# Side-chain swaps in a nanobody against an Hpt domain

A phenylalanine on one of the target's helices gives this site its character, meeting both CDR1 and CDR2 of the starting nanobody. Beside it lie leucines, a pair of glycines and a helix rich in acidic residues. The target is an Hpt domain-containing protein from Alphaproteobacteria, and the binder is a 116-residue VHH.

Target sequence: MIHWQRVTELRGEVGAENFDDVVELFIEEVQEVLARLHDSPALGTLEQDLHFLKGGALSLGFNGFGDLCQAGERQSAAGQAAAVDIDAIIRAFETSRDAFQAGLADRL

Starting nanobody: EVQLVESGGGLVQPGRSLTLSCAASGFTGWLLLMGWYRQAPGKQRELVAAIWGGSTKYADSVKGRFTISRDNAKNSIYLQMNSLRPEDTALYYCAALDASSYSFYWGQGTQVTVSS

The predicted pose of the binder on its target:
Amino acid sequence: MIHWQRVTELRGEVGAENFDDVVELFIEEVQEVLARLHDSPALGTLEQDLHFLKGGALSLGFNGFGDLCQAGERQSAAGQAAAVDIDAIIRAFETSRDAFQAGLADRL
Amino acid sequence: EVQLVESGGGLVQPGRSLTLSCAASGFTGWLLLMGWYRQAPGKQRELVAAIWGGSTKYADSVKGRFTISRDNAKNSIYLQMNSLRPEDTALYYCAALDASSYSFYWGQGTQVTVSS
């Protein structure tokens, strides 16, 4: 789920001519973090990684992905890091990214 | 409330270097995106360089000449500007996205003037 009102607010804040660059940087950083979590999971840092991902996701209106990051963050903080479904989080990001890119031309 | 204070601007000759600094304070969470924007008279503000986690992005016009860096312990970012050109003349703004408020903040700007 994408919170399109927040996306519009961000675009106004950074400037329309700069928006694509900001989004590209976000997507690049998320992909790098998720690849690391998938390939080399470190349960000791998972809470911090999910906290970082949540902050970026909610700031850009990636609310569905952000909520899953928050849930995983809470699981990790409760000592349940091994139970966090990293693949589900990755799929939620990919779905959200695709929905965002598909909706961008229509909504902005 | 997040406050961003830029410093390091000035008048320099073409080909010279400057380092801009931006110190952040007043945030309750952490800062996700931090970056430098610039605005020349009569133009819109444009992204110069940004850093988000381990990822950086530069405007094409400054690649290879400018470097952004971040010191999380000091909550500061820097812009090393080498091989300055007259077209780099602008008011340079620090900007940051705060993770707890989900709001984007701007500094007041520091003037860079590149002239003979």

All structures and binding effects described here are computed, not measured. Numbering is sequential along each chain and follows no antibody scheme. Every swap is in the binder.

## p.Gly53Lys

By the model's reckoning, the p.Gly53Lys mutant is a weaker binder than the starting design. In CDR2, Gly53 only grazes target Glu29 and Phe52. Lysine rests against both, but brings its positive charge near target Arg36, and binder Ser55 loses its packing against target Glu29. Repulsion and crowding may outweigh the added contact, and glycine stays.

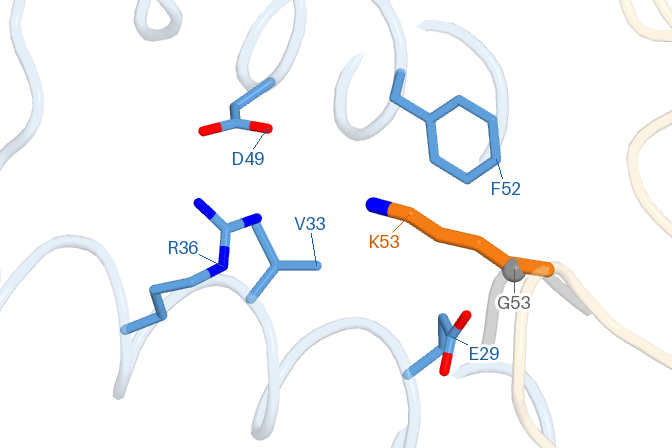
The p.Gly53Lys swap near target Glu29, Arg36 and Phe52, with the old side chain gray, the new one orange and target residues blue. Only one of the repeated predictions is pictured each time, with dashes for its possible hydrogen bonds; the text counts only contacts that most of the models share.

## p.Leu32Ile

With p.Leu32Ile, predicted affinity for the target is greatly improved. In CDR1, Leu32 lies against target Phe52 and Gly55, whereas isoleucine only brushes Gly55, Gly56 and Ser59. Binder Ala99 also comes to rest on target Gly55. The loops may settle differently around isoleucine, but these contacts do not explain so large a gain. This mutant becomes the best design so far.

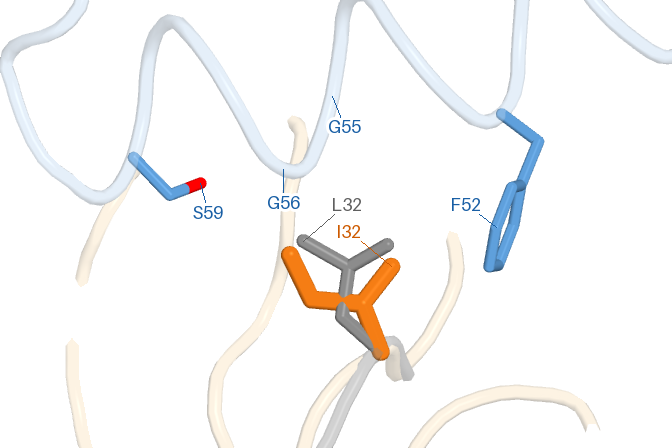
The p.Leu32Ile swap beside target Phe52, Gly55, Gly56 and Ser59.

## p.Ser103Arg

If p.Ser103Arg goes ahead, the mutant is expected to roughly match the best design so far. Neither side chain keeps in touch with the target from this CDR3 position, so the added charge appears to have no partner. Serine stays.

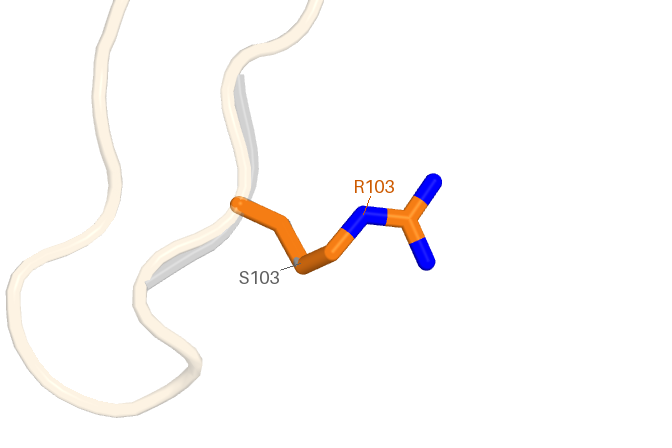
The p.Ser103Arg swap, with no target residue near enough to draw.

## p.Ser55Arg

In the p.Ser55Arg mutant, modelled recognition of the target is poorer than in the best design so far. Ser55 in CDR2 hydrogen-bonds to target Glu29 through both backbone and side chain. Arginine trades these bonds for salt bridges to target Glu28 and Glu32. Binder Trp30 and Ala99 also leave target Gly55, and binder Arg45 loses its backbone bond to target Asn18. Serine's short-range bonds probably seat the loop better, and it is retained.

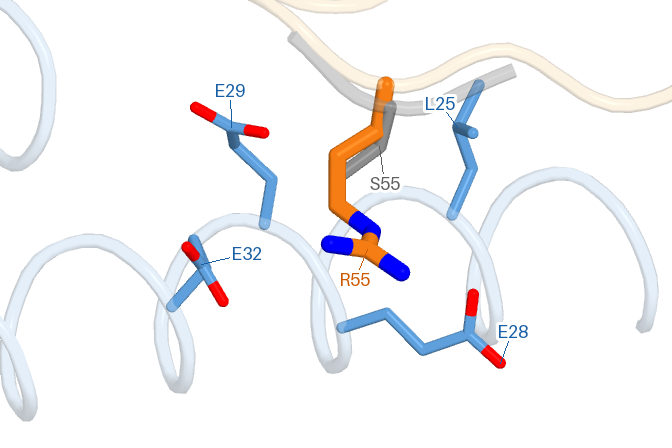
The p.Ser55Arg swap beside target Leu25, Glu28, Glu29 and Glu32.

## p.Trp30Ile

The model rates the p.Trp30Ile mutant about as good a binder as the best design so far. Trp30 in CDR1 leans on target His51 and Gly55, while isoleucine meets Phe52 instead. One patch of contact seems to substitute for the other, and the swap is not carried forward here.

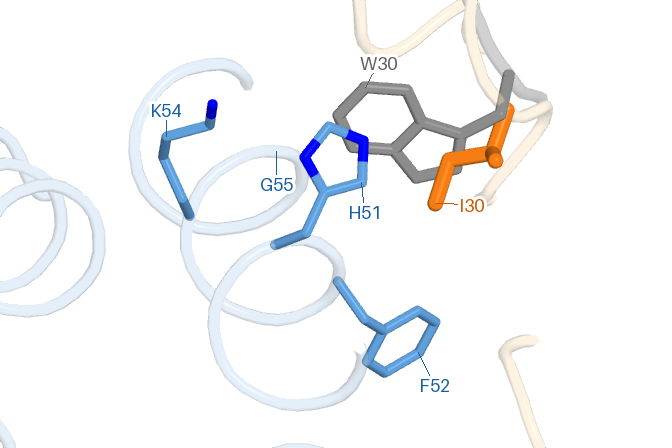
The p.Trp30Ile swap near target His51, Phe52 and Gly55.

## p.Gly29Asp, p.Tyr102Arg and p.Phe104Glu

With p.Gly29Asp, p.Tyr102Arg and p.Phe104Glu together, computed affinity is improved. Asp29 in CDR1 hydrogen-bonds to target His51, where glycine had no lasting contact. In CDR3, Tyr102 had a backbone bond to target Arg6 and lay against Leu58 and Ser59; arginine instead forms a salt bridge with target Glu9. Glu104 gives up phenylalanine's packing against target Glu13 and Val14 and puts a like charge near Glu13.

The nanobody shifts, bringing its Leu31 onto target Phe52, moving its Leu33 from target Val22 to Phe26 and lifting its Trp30 away. Framework Tyr37 now bonds to the backbone of target Val14. The new polar pairs may outweigh the repulsion, though no single swap can be credited. All three are carried forward.

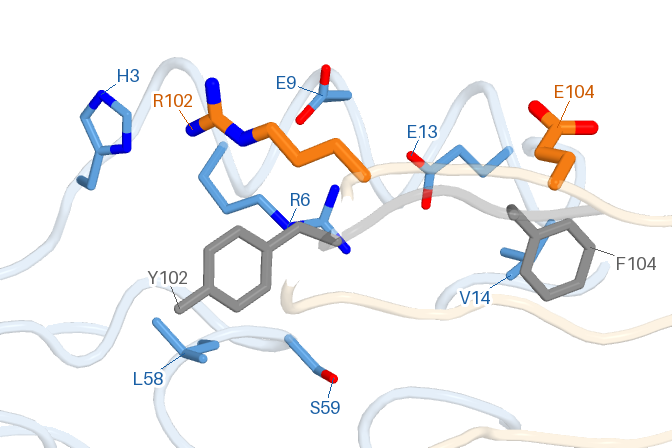
The p.Tyr102Arg and p.Phe104Glu swaps among target Arg6, Glu9, Glu13, Val14, Leu58 and Ser59.

## p.Trp30Ile, p.Ser103Arg and p.Glu104Phe

Making p.Trp30Ile, p.Ser103Arg and p.Glu104Phe is predicted to leave binding about level with the best design so far. Ile30 reaches target Phe52 and Arg103 skims target Glu13, both from previously idle positions. Phe104 replaces the charge clash with packing against target Glu13 and Val14.

The pose moves again. Binder Ile32, Tyr37 and Trp52 gain target Phe52, Asn18 and Leu60 respectively, while the contacts just acquired by binder Leu31, Leu33 and Tyr37 disappear. Gains and losses seem to cancel, and the set is not kept.

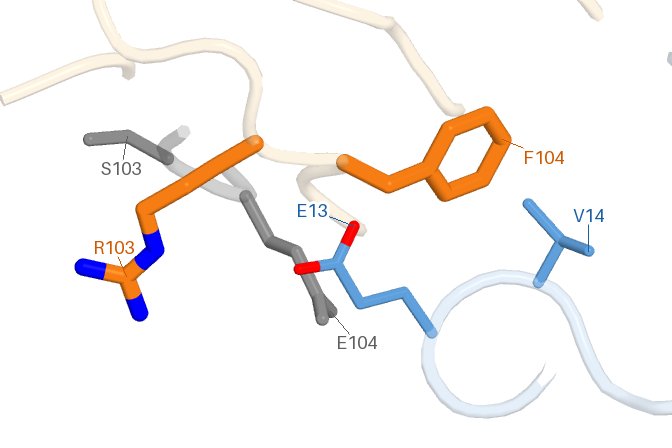
The p.Glu104Phe and p.Ser103Arg swaps beside target Glu13 and Val14.

## p.Ile32Leu

In the p.Ile32Leu mutant, predicted recognition is about equal to that of the best design so far. In the current pose, neither residue holds a contact with the target. This suggests that the earlier advantage of isoleucine depended on its surroundings. Ile32 stays.

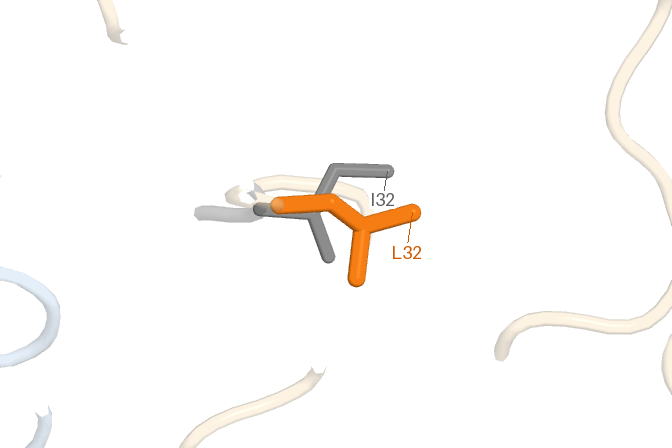
The p.Ile32Leu swap, with no target residue close enough to show.

## p.Trp52Leu

By the model's reckoning, p.Trp52Leu makes a far weaker binder than the best design so far. Binder Trp52 in CDR2 spans target Leu25, Phe26, Glu29, Val30, Phe52 and Gly56. Leucine cannot keep Val30, Phe52 or Gly56, and binder Tyr37 loses its bond to target Val14. The broad indole ring apparently bridges helices that leucine is too small to connect, so tryptophan stays.

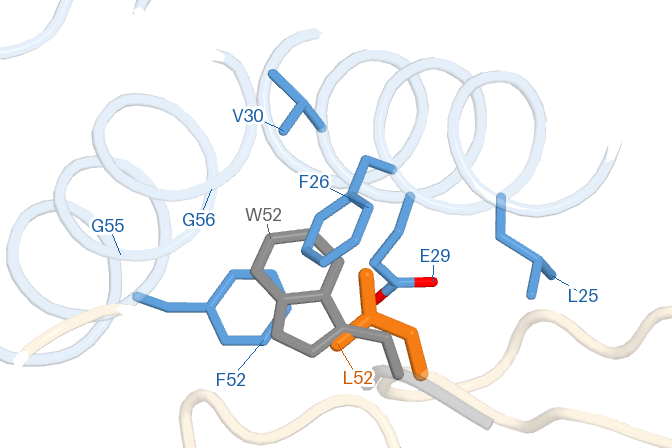
The p.Trp52Leu swap among target Leu25, Phe26, Glu29, Val30, Phe52 and Gly56.

## p.Trp52Phe, p.Ser55Arg and p.Ala99Ser

For p.Trp52Phe, p.Ser55Arg and p.Ala99Ser, modelled affinity is worsened. Phenylalanine keeps most of tryptophan's partners but misses target Val30. Arg55 exchanges serine's hydrogen bonds for salt bridges to target Glu28, Glu29 and Glu32, and Ser99 in CDR3 loses alanine's hold on target Leu58 and Ser59.

The CDR1 contacts rearrange, and the salt bridges from binder Lys57 to target Glu28 and from binder Arg102 to target Glu9 break. Arg55 was unfavorable alone, but any of the swaps may contribute here. None is kept.

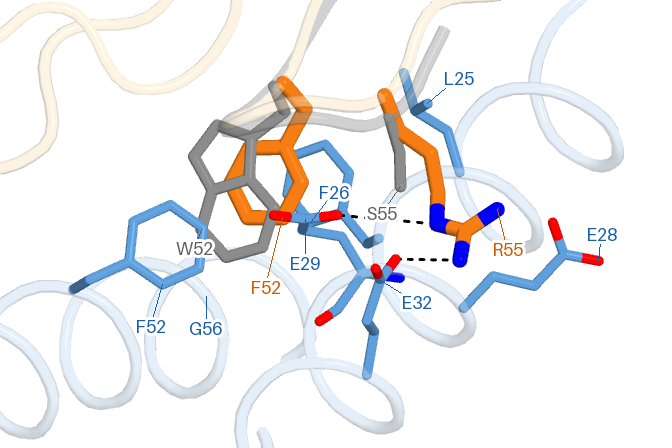
The p.Trp52Phe and p.Ser55Arg swaps near target Leu25, Phe26, Glu28, Glu29, Glu32 and Phe52.

## p.Trp30Met, p.Lys57Ile and p.Leu97Lys

If p.Trp30Met, p.Lys57Ile and p.Leu97Lys go ahead, the best design so far is expected to remain much the better binder. Beforehand, Trp30 is disengaged, Lys57 in CDR2 pairs with target Glu24 and Glu28, and Leu97 in CDR3 touches target Glu13. The mutant cannot be placed reliably on the target, so there are no new contacts to explain the loss. It is set aside.

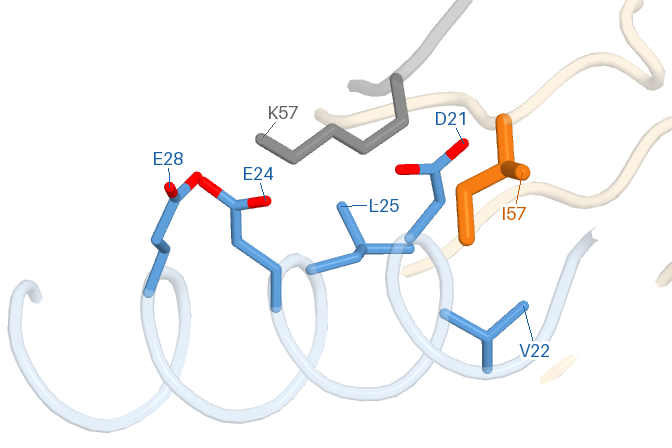
The p.Lys57Ile swap with target Asp21, Val22, Glu24, Leu25 and Glu28.

## p.Lys57Ile

With p.Lys57Ile alone, computed recognition is poorer than in the best design so far. Isoleucine fits against target Asp21, Val22 and Leu25 but cannot form lysine's salt bridges to Glu24 and Glu28. Binder Arg102 gains packing against target Glu9, while binder Tyr37 loses its bond to target Val14. This acidic stretch seems to prefer a positive partner at position 57, and lysine stays.

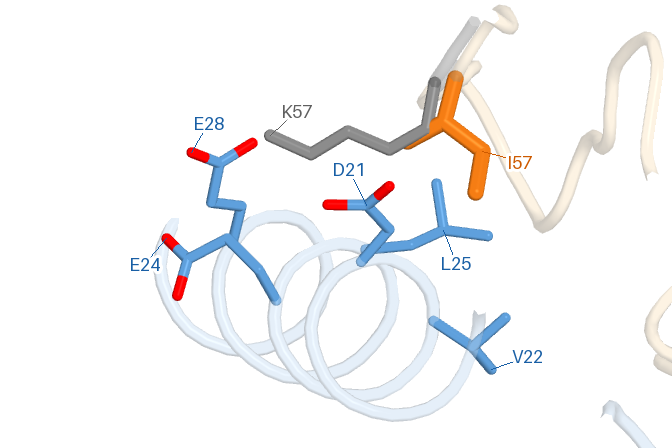
The p.Lys57Ile swap beside target Asp21, Val22, Glu24, Leu25 and Glu28.

## p.Gly53Asn, p.Leu97Asn and p.Ala99Ile

The model judges the mutant with p.Gly53Asn, p.Leu97Asn and p.Ala99Ile a far weaker binder than the best design so far. The swaps enlarge Gly53 beside target Glu29 and Phe52, put a polar group where Leu97 met target Glu13, and enlarge Ala99 against target Leu58 and Ser59. Crowding is plausible, but without a trustworthy bound structure the cause remains open. All three are dropped.

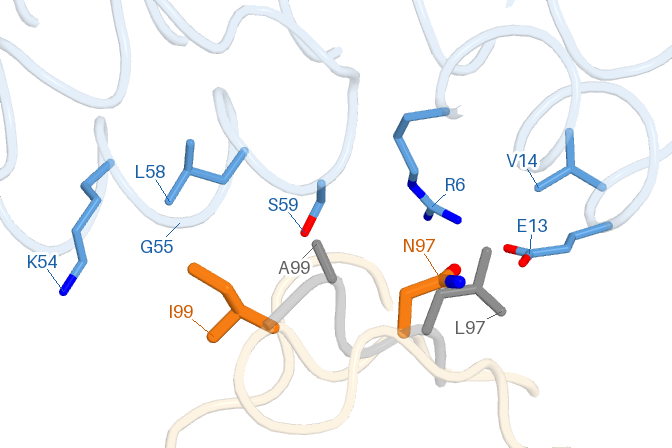
The p.Ala99Ile and p.Leu97Asn swaps near target Glu13, Val14, Leu58 and Ser59.

## p.Asp29Glu, p.Gly53Thr and p.Lys57Phe

After p.Asp29Glu, p.Gly53Thr and p.Lys57Phe, predicted affinity is sharply worsened. The binder's new glutamate preserves the bond to target His51. Thr53 bonds to target Glu29 and presses on target Phe52, both of which glycine only grazed. Phe57 abandons lysine's salt bridges for target Asn18, Asp21 and Val22, and binder Tyr37 moves its bond from target Val14 to Glu13.

Lost charge pairing and added bulk at position 53 would fit the single mutants, although their shares cannot be separated. The set is not kept.

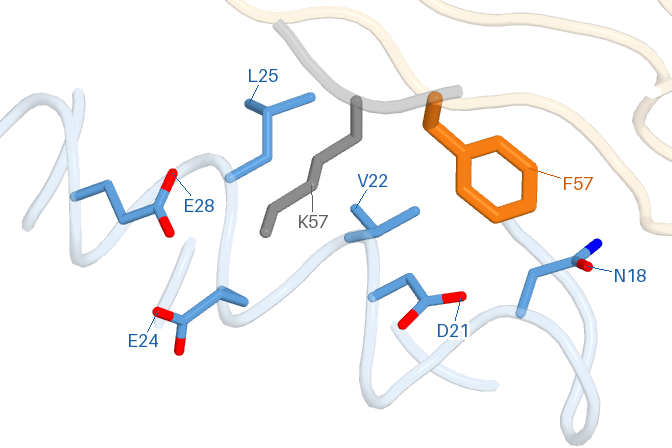
The p.Lys57Phe swap among target Asn18, Asp21, Val22, Glu24 and Glu28.

## p.Trp30Ile, p.Ile32Leu and p.Glu104Phe

If p.Trp30Ile, p.Ile32Leu and p.Glu104Phe go ahead, the best design so far is predicted to be outperformed. From previously disengaged positions, Ile30 and Leu32 both reach target Phe52, and Leu32 also covers target Gly55. Phe104 removes the like charge near target Glu13, lies against Glu13 and Val14, and makes a backbone hydrogen bond to Glu13.

As the pose shifts, binder Leu33 moves from target Phe26 to Val22 and Leu25, binder Tyr37 trades target Val14 for Asn18, and binder Leu31 leaves target Phe52. Each swap appeared earlier in a mutant with little predicted effect, so the benefit probably depends on the combination. All three are carried forward.

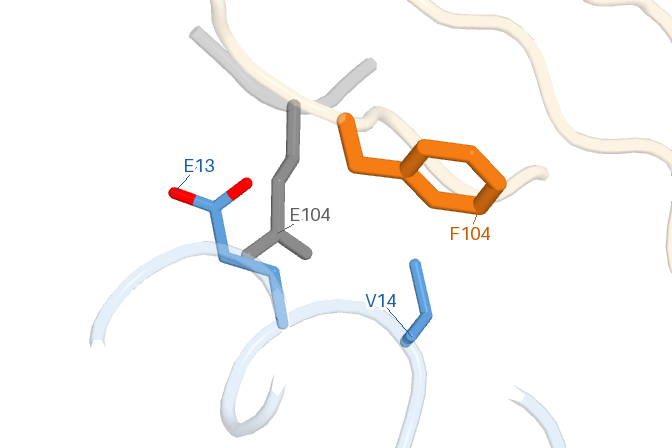
The p.Glu104Phe swap beside target Glu13 and Val14.

## p.Leu33Phe

In the p.Leu33Phe mutant, modelled recognition is on a par with the best design so far. Either side chain at this CDR1 position sits against target Val22 and Leu25. The ring seems to fit without finding new partners, and leucine stays.

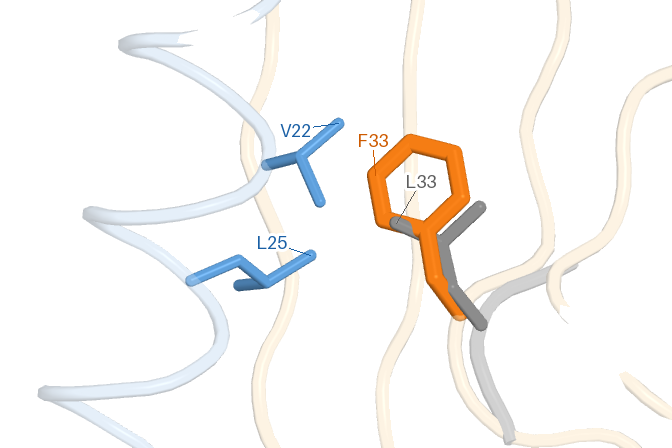
The p.Leu33Phe swap beside target Val22 and Leu25.

## p.Arg102Trp

By the model's reckoning, the p.Arg102Trp mutant binds more weakly than the best design so far. In this pose, both residues make a backbone bond to target Arg6 and lie along target Leu58 and Ser59. The contacts therefore do not explain the difference. Arginine is retained.

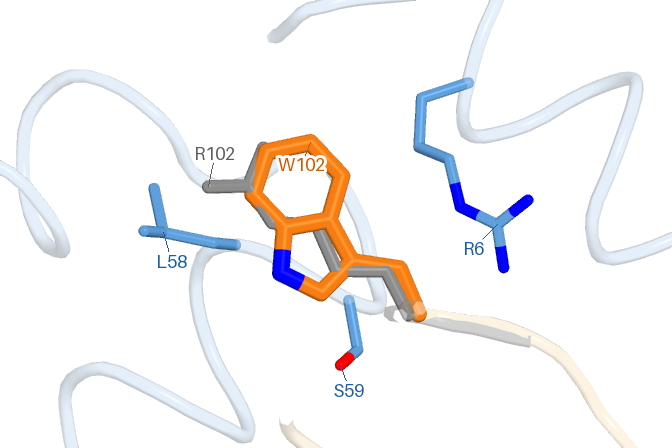
The p.Arg102Trp swap near target Arg6, Leu58 and Ser59.

## The overall best: p.Gly29Asp, p.Trp30Ile and p.Tyr102Arg

The top-ranked design carries these net swaps, with Leu32 and Phe104 back as they began. It is predicted to bind far better than the starting nanobody, and its interface is modelled with confidence.

Final nanobody: EVQLVESGGGLVQPGRSLTLSCAASGFTDILLLMGWYRQAPGKQRELVAAIWGGSTKYADSVKGRFTISRDNAKNSIYLQMNSLRPEDTALYYCAALDASSRSFYWGQGTQVTVSS

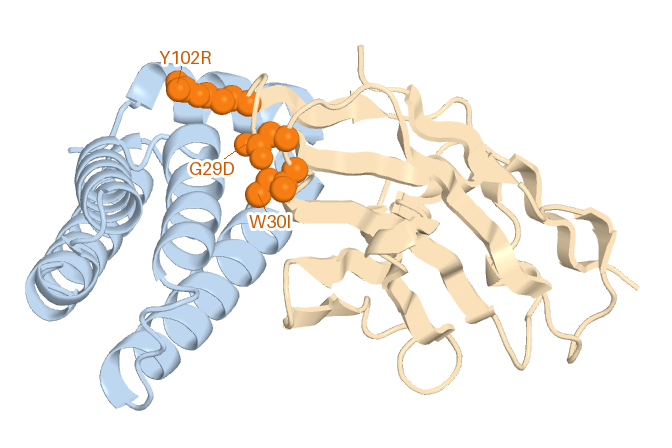
The whole final complex, with the target pale blue, the binder pale orange and side chains that differ from the start as orange spheres.

## What this target wants from a binder

The predictions favor a CDR2 built around Trp52, whose large ring spans target Leu25, Phe26, Phe52 and Gly56. Around it they prefer glycine at 53, serine at 55 to hydrogen-bond with target Glu29, and lysine at 57 to pair with target Glu24.

In CDR1, the favored combination has Asp29 bonding to target His51, aliphatic residues at 30 and 32 against target Phe52, and leucine or phenylalanine at 33. In CDR3, it has Leu97 on target Ser59, Arg102 along target Leu58 and Ser59, and Phe104 over target Glu13 and Val14. Framework residues complete the interface from target Glu13 to Asp21.

The predictions argue against shrinking binder Trp52, enlarging Gly53, making Lys57 hydrophobic, or placing arginine at 55 or tryptophan at 102. Extra salt bridges do not ensure a predicted gain, and swaps in CDR1 and CDR3 are best judged together because the modelled pose can move with them.